Q: What is the target?

A: ThiS from Buchnera aphidicola, a sulfur carrier protein. The binder is an antibody Fv. All structures and binding effects discussed here are computed, not measured.

Q: What are the sequences?

Target: MIKIWVNDSQIKLNIPYSISNLIDTLKLDINGIAFAVNSTVISDSNWINNFLKDGDKIVVFHAINGG

Starting Fv: VH: QVQLQQWGAGLLKPSETLSLTCAVYGGSVSSGYLSWIRQPPGKGLEWIGEIYRSSITNYNPSLKSRVTISVDTSKNQFSLKLSSVTAADTAVYYCARRTYGLGGYDFDNWGQGTLVTVSS VL: DVVMTQSPLSLPVTPGEPASISCRSSQSLVNDVDVSFLDWYLQKPGQSPQLLIYLASYRASGVPDRFSGSGSGTDFTLKISRVEAEDVGVYYCMQTLHLPYTFGQGTKVEIK

In silico complex, binder last:
């Protein structure tokens, strides 16, 4: 069990998730979005291998205003 | 329950392009990582590559110049192309889908395999 | 590439007895959150590989509890507490931390 924050909302995960697992779970549209984990932006090539740990703070934001 | 079914030509001449297709039933090609793995007859397994969300790819560097994995979301299918084949590319090719589900365990589904033989 | 080395490569077994398979990696498979990226597969004769264990120690859905995985870092073990006739086939370990992902050579388990 790990607890993370996504844009200040808490999410509990039963096993470690990568960013890609989280994207699929939250059904996010990836067009124009970026992820920062603890203030570090994670490139899309690293979403599969960047695993989240207990207490991680994730910010999901649009890198370009798409509407 | 997710199932993967695959097809494609099983006999090629050297220099041709290998082309295989995998259909996903009971799940979406937009979910998880979609992979191709091969196994030469009587030998072990080799990871070829993967695609995520129709666009994010990782390829085995030993094959990267010759391999393309792509997704057709309208048909819920993904494909492998491997150009300029030689006898060394003779193998059973598998499609597979890898994900962690909401219950916290990995979903792992493999196609039935397709023997591709490269001859003279 | 990360080299995955399995031992033994051939494992004749008697039904009802335990079996153990070792997998060693040339690089650590543990990331900065203490997750070991090591999976175990069984390929039964004439079939596609099937997942048994993921992330070193988690059983995949439908896998009997006689299968267990252990280890961390570079040394991993798959154990079968009581081998059954249906457990024959080739067992592969696979690492999924370092690109390209790589498999061990396989361990053929057969009834003696």
């Amino acid at each position: 069990m790990i607890k993370i924050w996504v844009n200040d909302s808490q999410i509990k995960l039963n096993i470690p998730y990568s960013i890609s697992n989280l994207i699929d779970t939250l059904k996010l549209d990836i067009n124009g979005i970026a992820f920062a984990v603890n203030s570090t932006v994670i490139s899309d090539s690293n979403w599969i291998n960047n695993f989240l740990k207990d207490g991680d703070k994730i910010v999901v934001f649009h890198a370009i205003n798409g509407g | 329950q997710v199932q993967l079914q695959q097809w494609g030509a099983g006999l090629l001449k050297p220099s041709e392009t290998l082309s295989l297709t995998c259909a996903v039933y009971g799940g979406s090609v937009s979910s998880g990582y979609l992979s191709w793995i091969r196994q030469p007859p009587g030998k072990g397994l080799e990871w070829i590559g993967e695609i995520y969300r129709s666009s994010i790819t990782n390829y085995n560097p030993s094959l990267k110049s010759r391999v393309t994995i792509s997704v057709d979301t309208s048909k819920n299918q993904f494909s492998l192309k491997l150009s300029s084949v030689t006898a060394a590319d003779t193998a059973v090719y598998y499609c597979a889908r890898r994900t962690y589900g909401l219950g916290g365990y990995d979903f792992d589904n493999w196609g039935q395999g397709t023997l591709v033989t490269v001859s003279s | 590439d990360v080299v995955m080395t399995q031992s033994p490569l051939s494992l004749p077994v008697t039904p009802g007895e335990p079996a153990s398979i070792s997998c060693r990696s040339s690089q650590s498979l543990v990331n900065d959150v203490d997750v070991s990226f090591l999976d175990w597969y069984l390929q039964k004769p004439g079939q596609s590989p099937q997942l048994l264990i993921y992330l070193a120690s988690y059983r995949a859905s439908g896998v009997p509890d006689r299968f267990s995985g252990s280890g961390s870092g570079t040394d991993f073990t798959l154990k079968i507490s009581r081998v059954e006739a249906e457990d024959v086939g080739v067992y592969y370990c696979m690492q999924t931390l370092h690109l390209p992902y790589t498999f061990g050579q396989g361990t053929k388990v057969e009834i003696k």

Where is the site?

A: It spans a helix and several loops, including Ile15 to Asp24 and Asp44 to Asp56. Binder residues carry VH or VL, and the rest are the target's. Numbering is sequential along each chain.

Q: What does VH Glu50Ala/Tyr52Asn/Tyr100Thr with VL Tyr101Ser do?

A: It is predicted to destabilize the complex. Three aromatic rings and a charge leave CDR-H2, H3 and L3, but neither version docks reliably, so contacts offer no explanation. The start remains the working design.

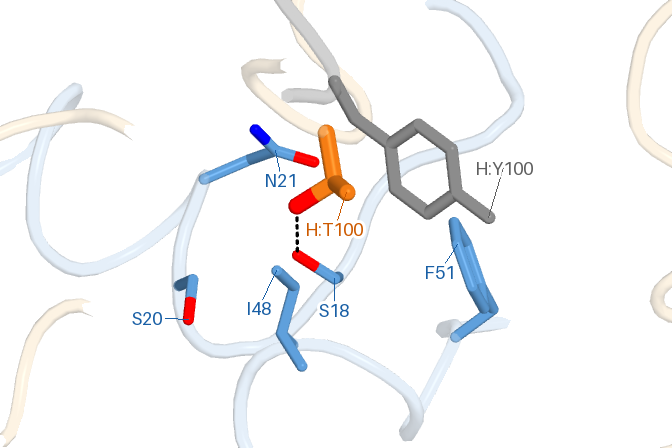
VH Tyr100Thr near target Ser20, Asn21 and Ile48, with the old binder overlaid on the new pose (old side chain gray, new orange, target blue). In every panel, a dashed line is a polar contact in that particular model; a bond that most other predictions lack is treated as absent in the text.

Q: And VH Ser55Arg/Gly101Asp with VL Phe37Leu?

A: This mutant is predicted to stabilize the complex and becomes the working design. A defined pose emerges. In CDR-H2, VH Arg55 lies against Ile30 and pairs with the oppositely charged Asp44. The VH Asp101 backbone hydrogen-bonds to Tyr17, and VL Leu37 in CDR-L1 meets Phe51.

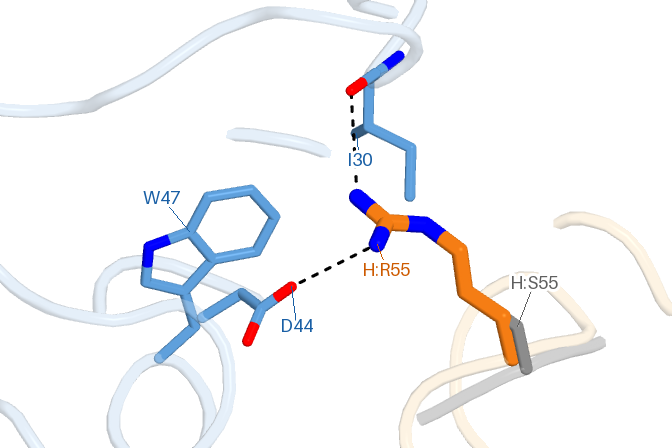
VH Ser55Arg beside target Ile30, Asp44 and Trp47.

Q: What about VH Asp101Gly with VL Asp32Arg/Leu55Trp?

A: Predicted stability rises, and all three are kept. VL Asp32 had no lasting contact, whereas the arginine forms a salt bridge with Asp56 and bonds to the Phe51 backbone, despite lying against the positive Lys53. In CDR-L2, the larger VL Trp55 covers Phe51 as well as Pro16. The restored VH Gly101 bonds through its backbone to Asn21 instead of Tyr17. The pose also shifts, so credit is hard to assign.

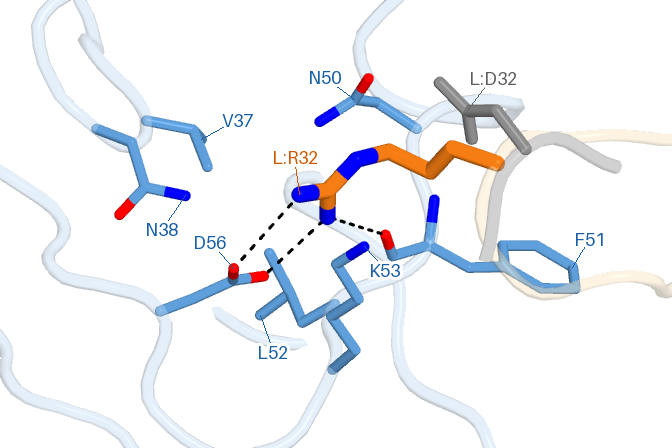
VL Asp32Arg beside target Phe51, Lys53 and Asp56.

Q: How does VH Tyr52Thr/Leu102His with VL Val35Phe fare?

A: It is predicted to destabilize the complex greatly, leaving no dependable pose. VH Tyr52 hydrogen-bonded to Asp24 and the Ser20 backbone while resting on Ile23 and Trp47, a span threonine probably cannot cover. The nonpolar contacts of VH Leu102 with Ile15 and Tyr17, and of VL Val35 with Phe51, are also at stake.

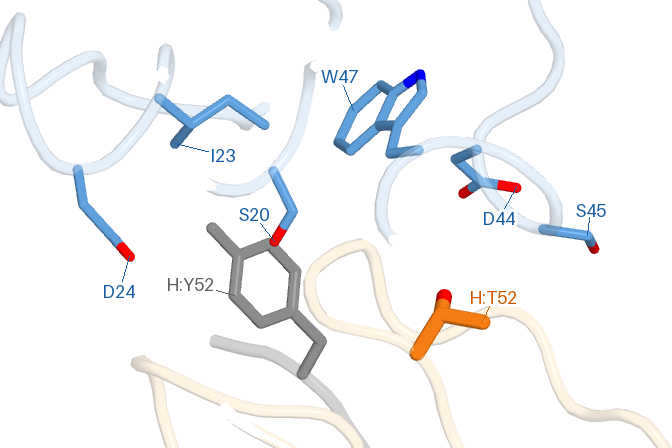
VH Tyr52Thr near target Ser20, Asp24 and Trp47.

Q: And VH Tyr33Phe/Ile56Arg?

A: A large destabilization is predicted, and docking becomes uncertain. In CDR-H1, VH Tyr33 hydrogen-bonded to Ser20, which phenylalanine's ring cannot do. VH Ile56 sat against Ile30, Asp44 and Trp47, a largely nonpolar spot that may not suit arginine.

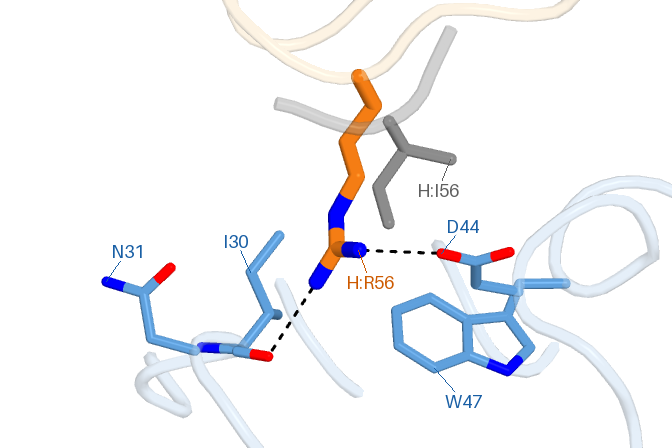
VH Ile56Arg near target Ile30, Asp44 and Trp47.

Q: What comes of VH Arg98Tyr/Leu102Ala with VL Arg32Val?

A: The modelled complex is far less stable and has no settled pose. Valine cannot reproduce the salt bridge from VL Arg32 to Asp56. In CDR-H3, VH Arg98 touched Ile48 and VH Leu102 touched Ile15 and Tyr17, so the cause may be shared.

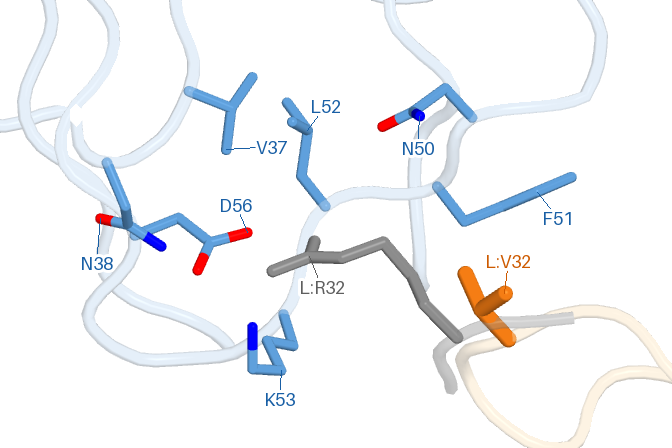
VL Arg32Val near target Phe51, Lys53 and Asp56.

Q: And VH Tyr52Arg with VL Arg32Ile?

A: These are predicted to destabilize the complex severely, with no trustworthy pose. Arginine could in principle pair with Asp24, but it lacks the ring that VH Tyr52 laid against Trp47. VL Ile32 has no charge to offer Asp56.

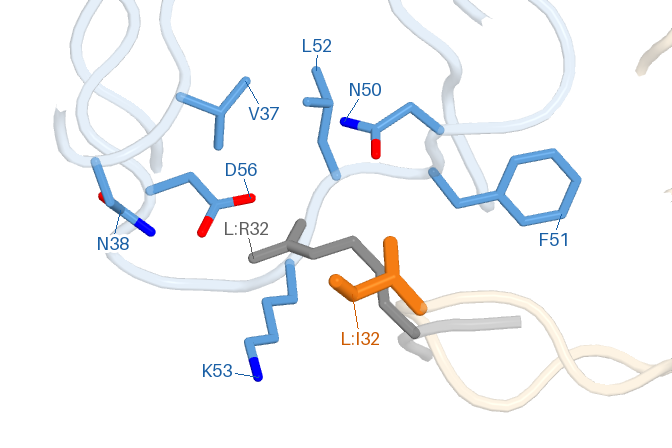
VL Arg32Ile overlaid on the earlier design's pose, near target Lys53 and Asp56.

Q: What does VH Arg55Gly with VL Leu37Tyr/Trp55Leu do?

A: Predicted stability drops steeply, and the pose is no longer clear. VH Arg55 was only grazing Ile30 and Asn31, so the VL changes seem likelier causes. Tyrosine may crowd Asn49 and Phe51, where VL Leu37 fitted, and leucine offers Pro16 and Phe51 less surface than VL Trp55 did.

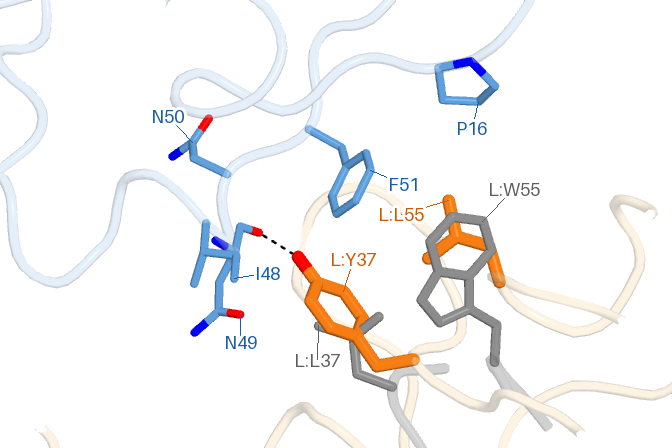
VL Leu37Tyr/Trp55Leu near target Pro16, Asn49 and Phe51.

Q: How about VH Arg53Lys with VL Val33Ile/Thr96Glu?

A: The prediction is a less stable complex, so the working design stands. VH Lys53 keeps the salt bridge to Asp24 but loses arginine's hydrogen bond to the Leu28 backbone, suggesting that charge alone is not enough. VL Ile33 adds Pro16 to its Phe51 and Lys53 contacts, while VL Glu96 gives up a faint touch on Asn49. VH Tyr100 also loses its backbone bond to Asn21.

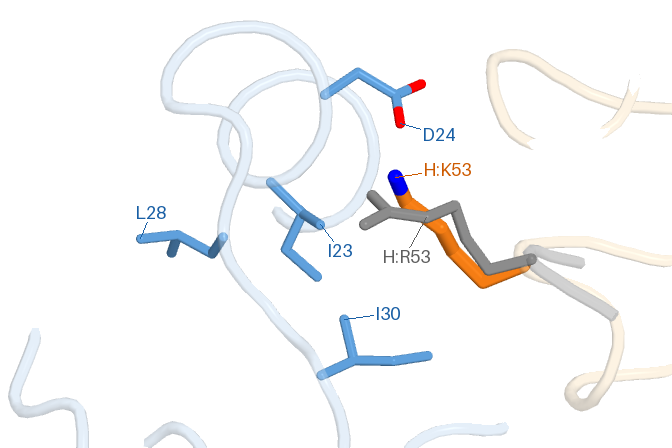
VH Arg53Lys beside target Asp24, Leu28 and Ile30.

Q: And VL Val33Ala/Leu97Phe?

A: The pair is predicted to stabilize the complex and is carried forward. The contacts do not show why. VL Ala33 keeps Phe51 but lets go of Lys53, and in CDR-L3, VL Phe97 still leans on Asn49 but lacks the earlier backbone bond.

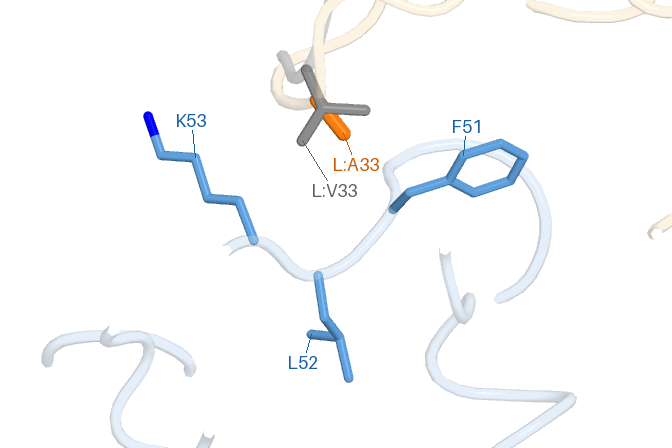
VL Val33Ala beside target Phe51 and Lys53.

Q: What happens with VH Tyr33Trp/Tyr100His/Leu102Gly and VL Leu99Phe?

A: Together they are predicted to stabilize the complex, giving a new working design. VH Trp33 retains the Ser20 hydrogen bond and the Ile48 contact, and its broader ring also reaches Trp47. VH His100 trades tyrosine's bond to Asp24 for an additional one to Asn21, and touches Phe51. VH Gly102 sacrifices contacts that had become marginal, and VL Phe99 only brushes the loop around Ile48, where leucine rested on Ser45.

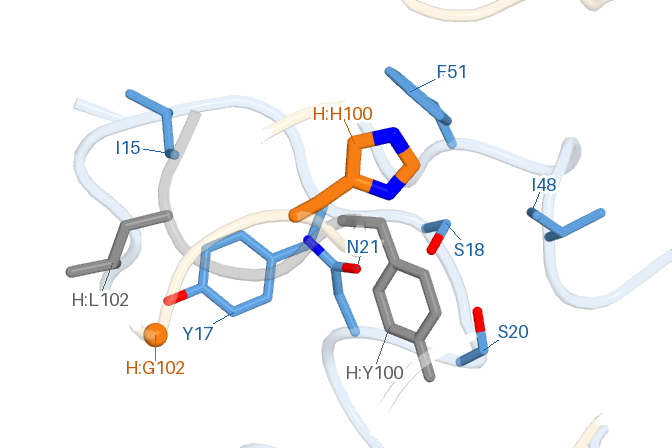
VH Tyr100His/Leu102Gly near target Tyr17, Asn21 and Phe51.

Q: And VH Trp33Phe with VL Tyr101Leu?

A: Here the complex is predicted to be destabilized. VH Phe33 still meets Ser20 and Ile48, but loses the hydrogen bond and Trp47. Since tyrosine and tryptophan both bond to Ser20, a ring with a polar group seems preferred. VL Leu101 also loses tyrosine's light contact with Ile48 and Asn49.

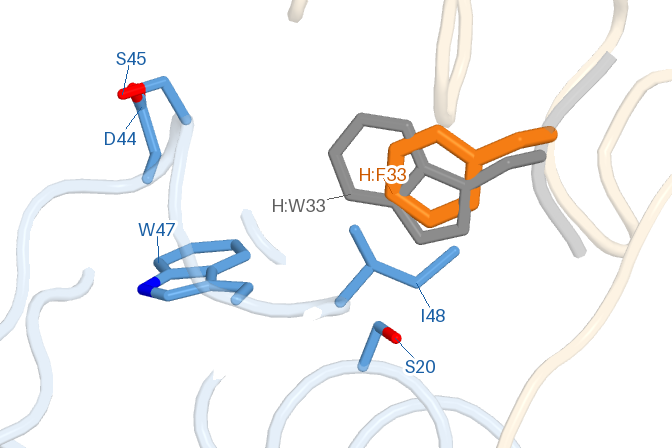
VH Trp33Phe beside target Ser20, Trp47 and Ile48.

Q: What of VH Tyr52Lys/Asn58Ser with VL Tyr101Trp?

A: Computed stability falls sharply, and no firm pose remains. Lysine lacks the ring and hydroxyl that VH Tyr52 presented to Ser20, Asp24 and Trp47. Serine may be too short for the bond VH Asn58 made to the Ser45 backbone. VL Trp101 adds bulk where tyrosine hardly met the target.

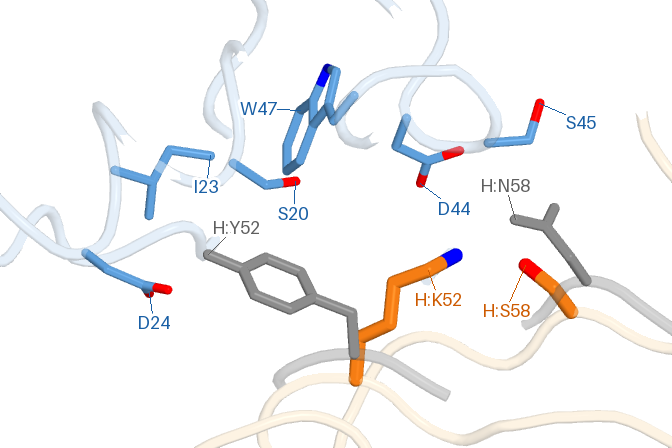
VH Tyr52Lys/Asn58Ser near target Asp24, Ser45 and Trp47.

Q: And VH Trp33Val with VL Arg32Thr/Tyr101Leu?

A: This mutant is predicted to destabilize the complex heavily, and its placement is uncertain. Short side chains replace both the VH Trp33 ring at Ser20 and the VL Arg32 charge at Asp56, probably removing a hold from each chain.

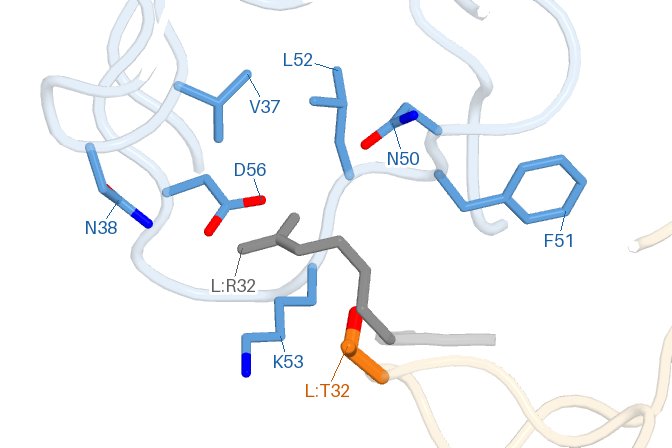
VL Arg32Thr overlaid on the earlier design's pose, near target Phe51 and Asp56.

Q: What does VH Tyr105Asp with VL Val30Leu/Tyr101His do?

A: It is predicted to stabilize the complex and is adopted. The effect may be indirect, since VH position 105 and VL position 30 make no steady contact before or after, and VL His101 only skims Ile48. Elsewhere, VH Arg55 regains its salt bridge with Asp44, and VH His100 leaves Phe51 for Ile15 and the Pro16 backbone.

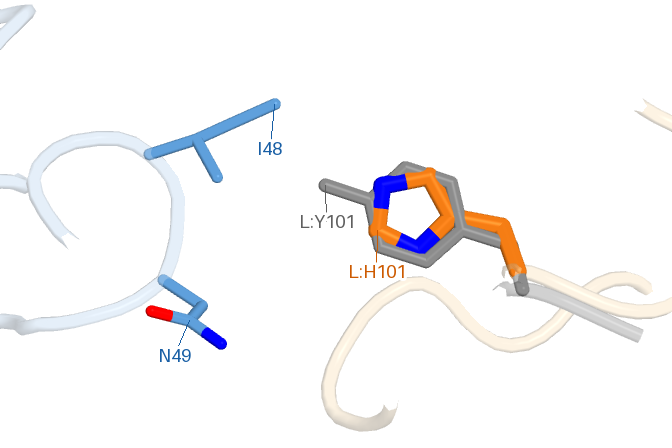
VL Tyr101His beside target Ile48 and Asn49.

Q: Which design is best overall?

A: That last mutant, whose predicted complex is well defined and far more stable than the start's.

Its sequence: VH: QVQLQQWGAGLLKPSETLSLTCAVYGGSVSSGWLSWIRQPPGKGLEWIGEIYRSRITNYNPSLKSRVTISVDTSKNQFSLKLSSVTAADTAVYYCARRTHGGGGDDFDNWGQGTLVTVSS VL: DVVMTQSPLSLPVTPGEPASISCRSSQSLLNRADVSLLDWYLQKPGQSPQLLIYWASYRASGVPDRFSGSGSGTDFTLKISRVEAEDVGVYYCMQTFHFPHTFGQGTKVEIK

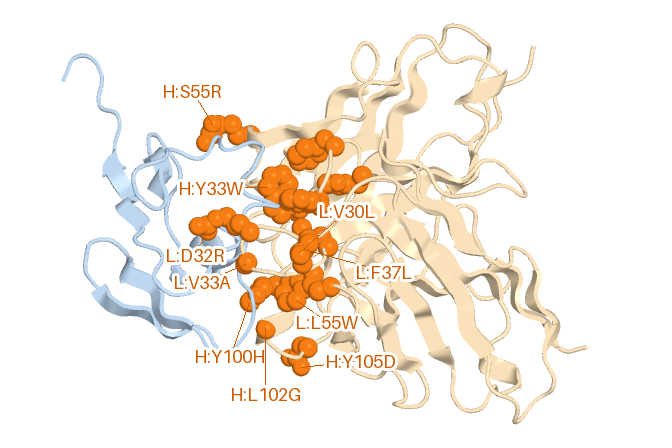
The whole final complex, with the target pale blue, the binder pale orange and side chains that differ from the start as orange spheres.

Q: What does this target want from a binder?

A: The predictions favor hydrogen-bonding rings at the helix: VH Trp33 and VH Tyr52 around Ser20, Asp24 and Trp47, with VH His100 by Asn21. They favor arginines facing the aspartates: VH Arg53 at Asp24, VH Arg55 at Asp44 and VL Arg32 at Asp56. Nonpolar side chains complete the interface, with VL Leu37 and VL Trp55 over the Pro16 and Phe51 patch, and VH Ile56 against Trp47.

They disfavor replacing VH Tyr52, putting short, uncharged residues in place of VL Arg32, or removing the polar group at VH position 33. Every mutant combines several mutations, so each of these preferences is an inference.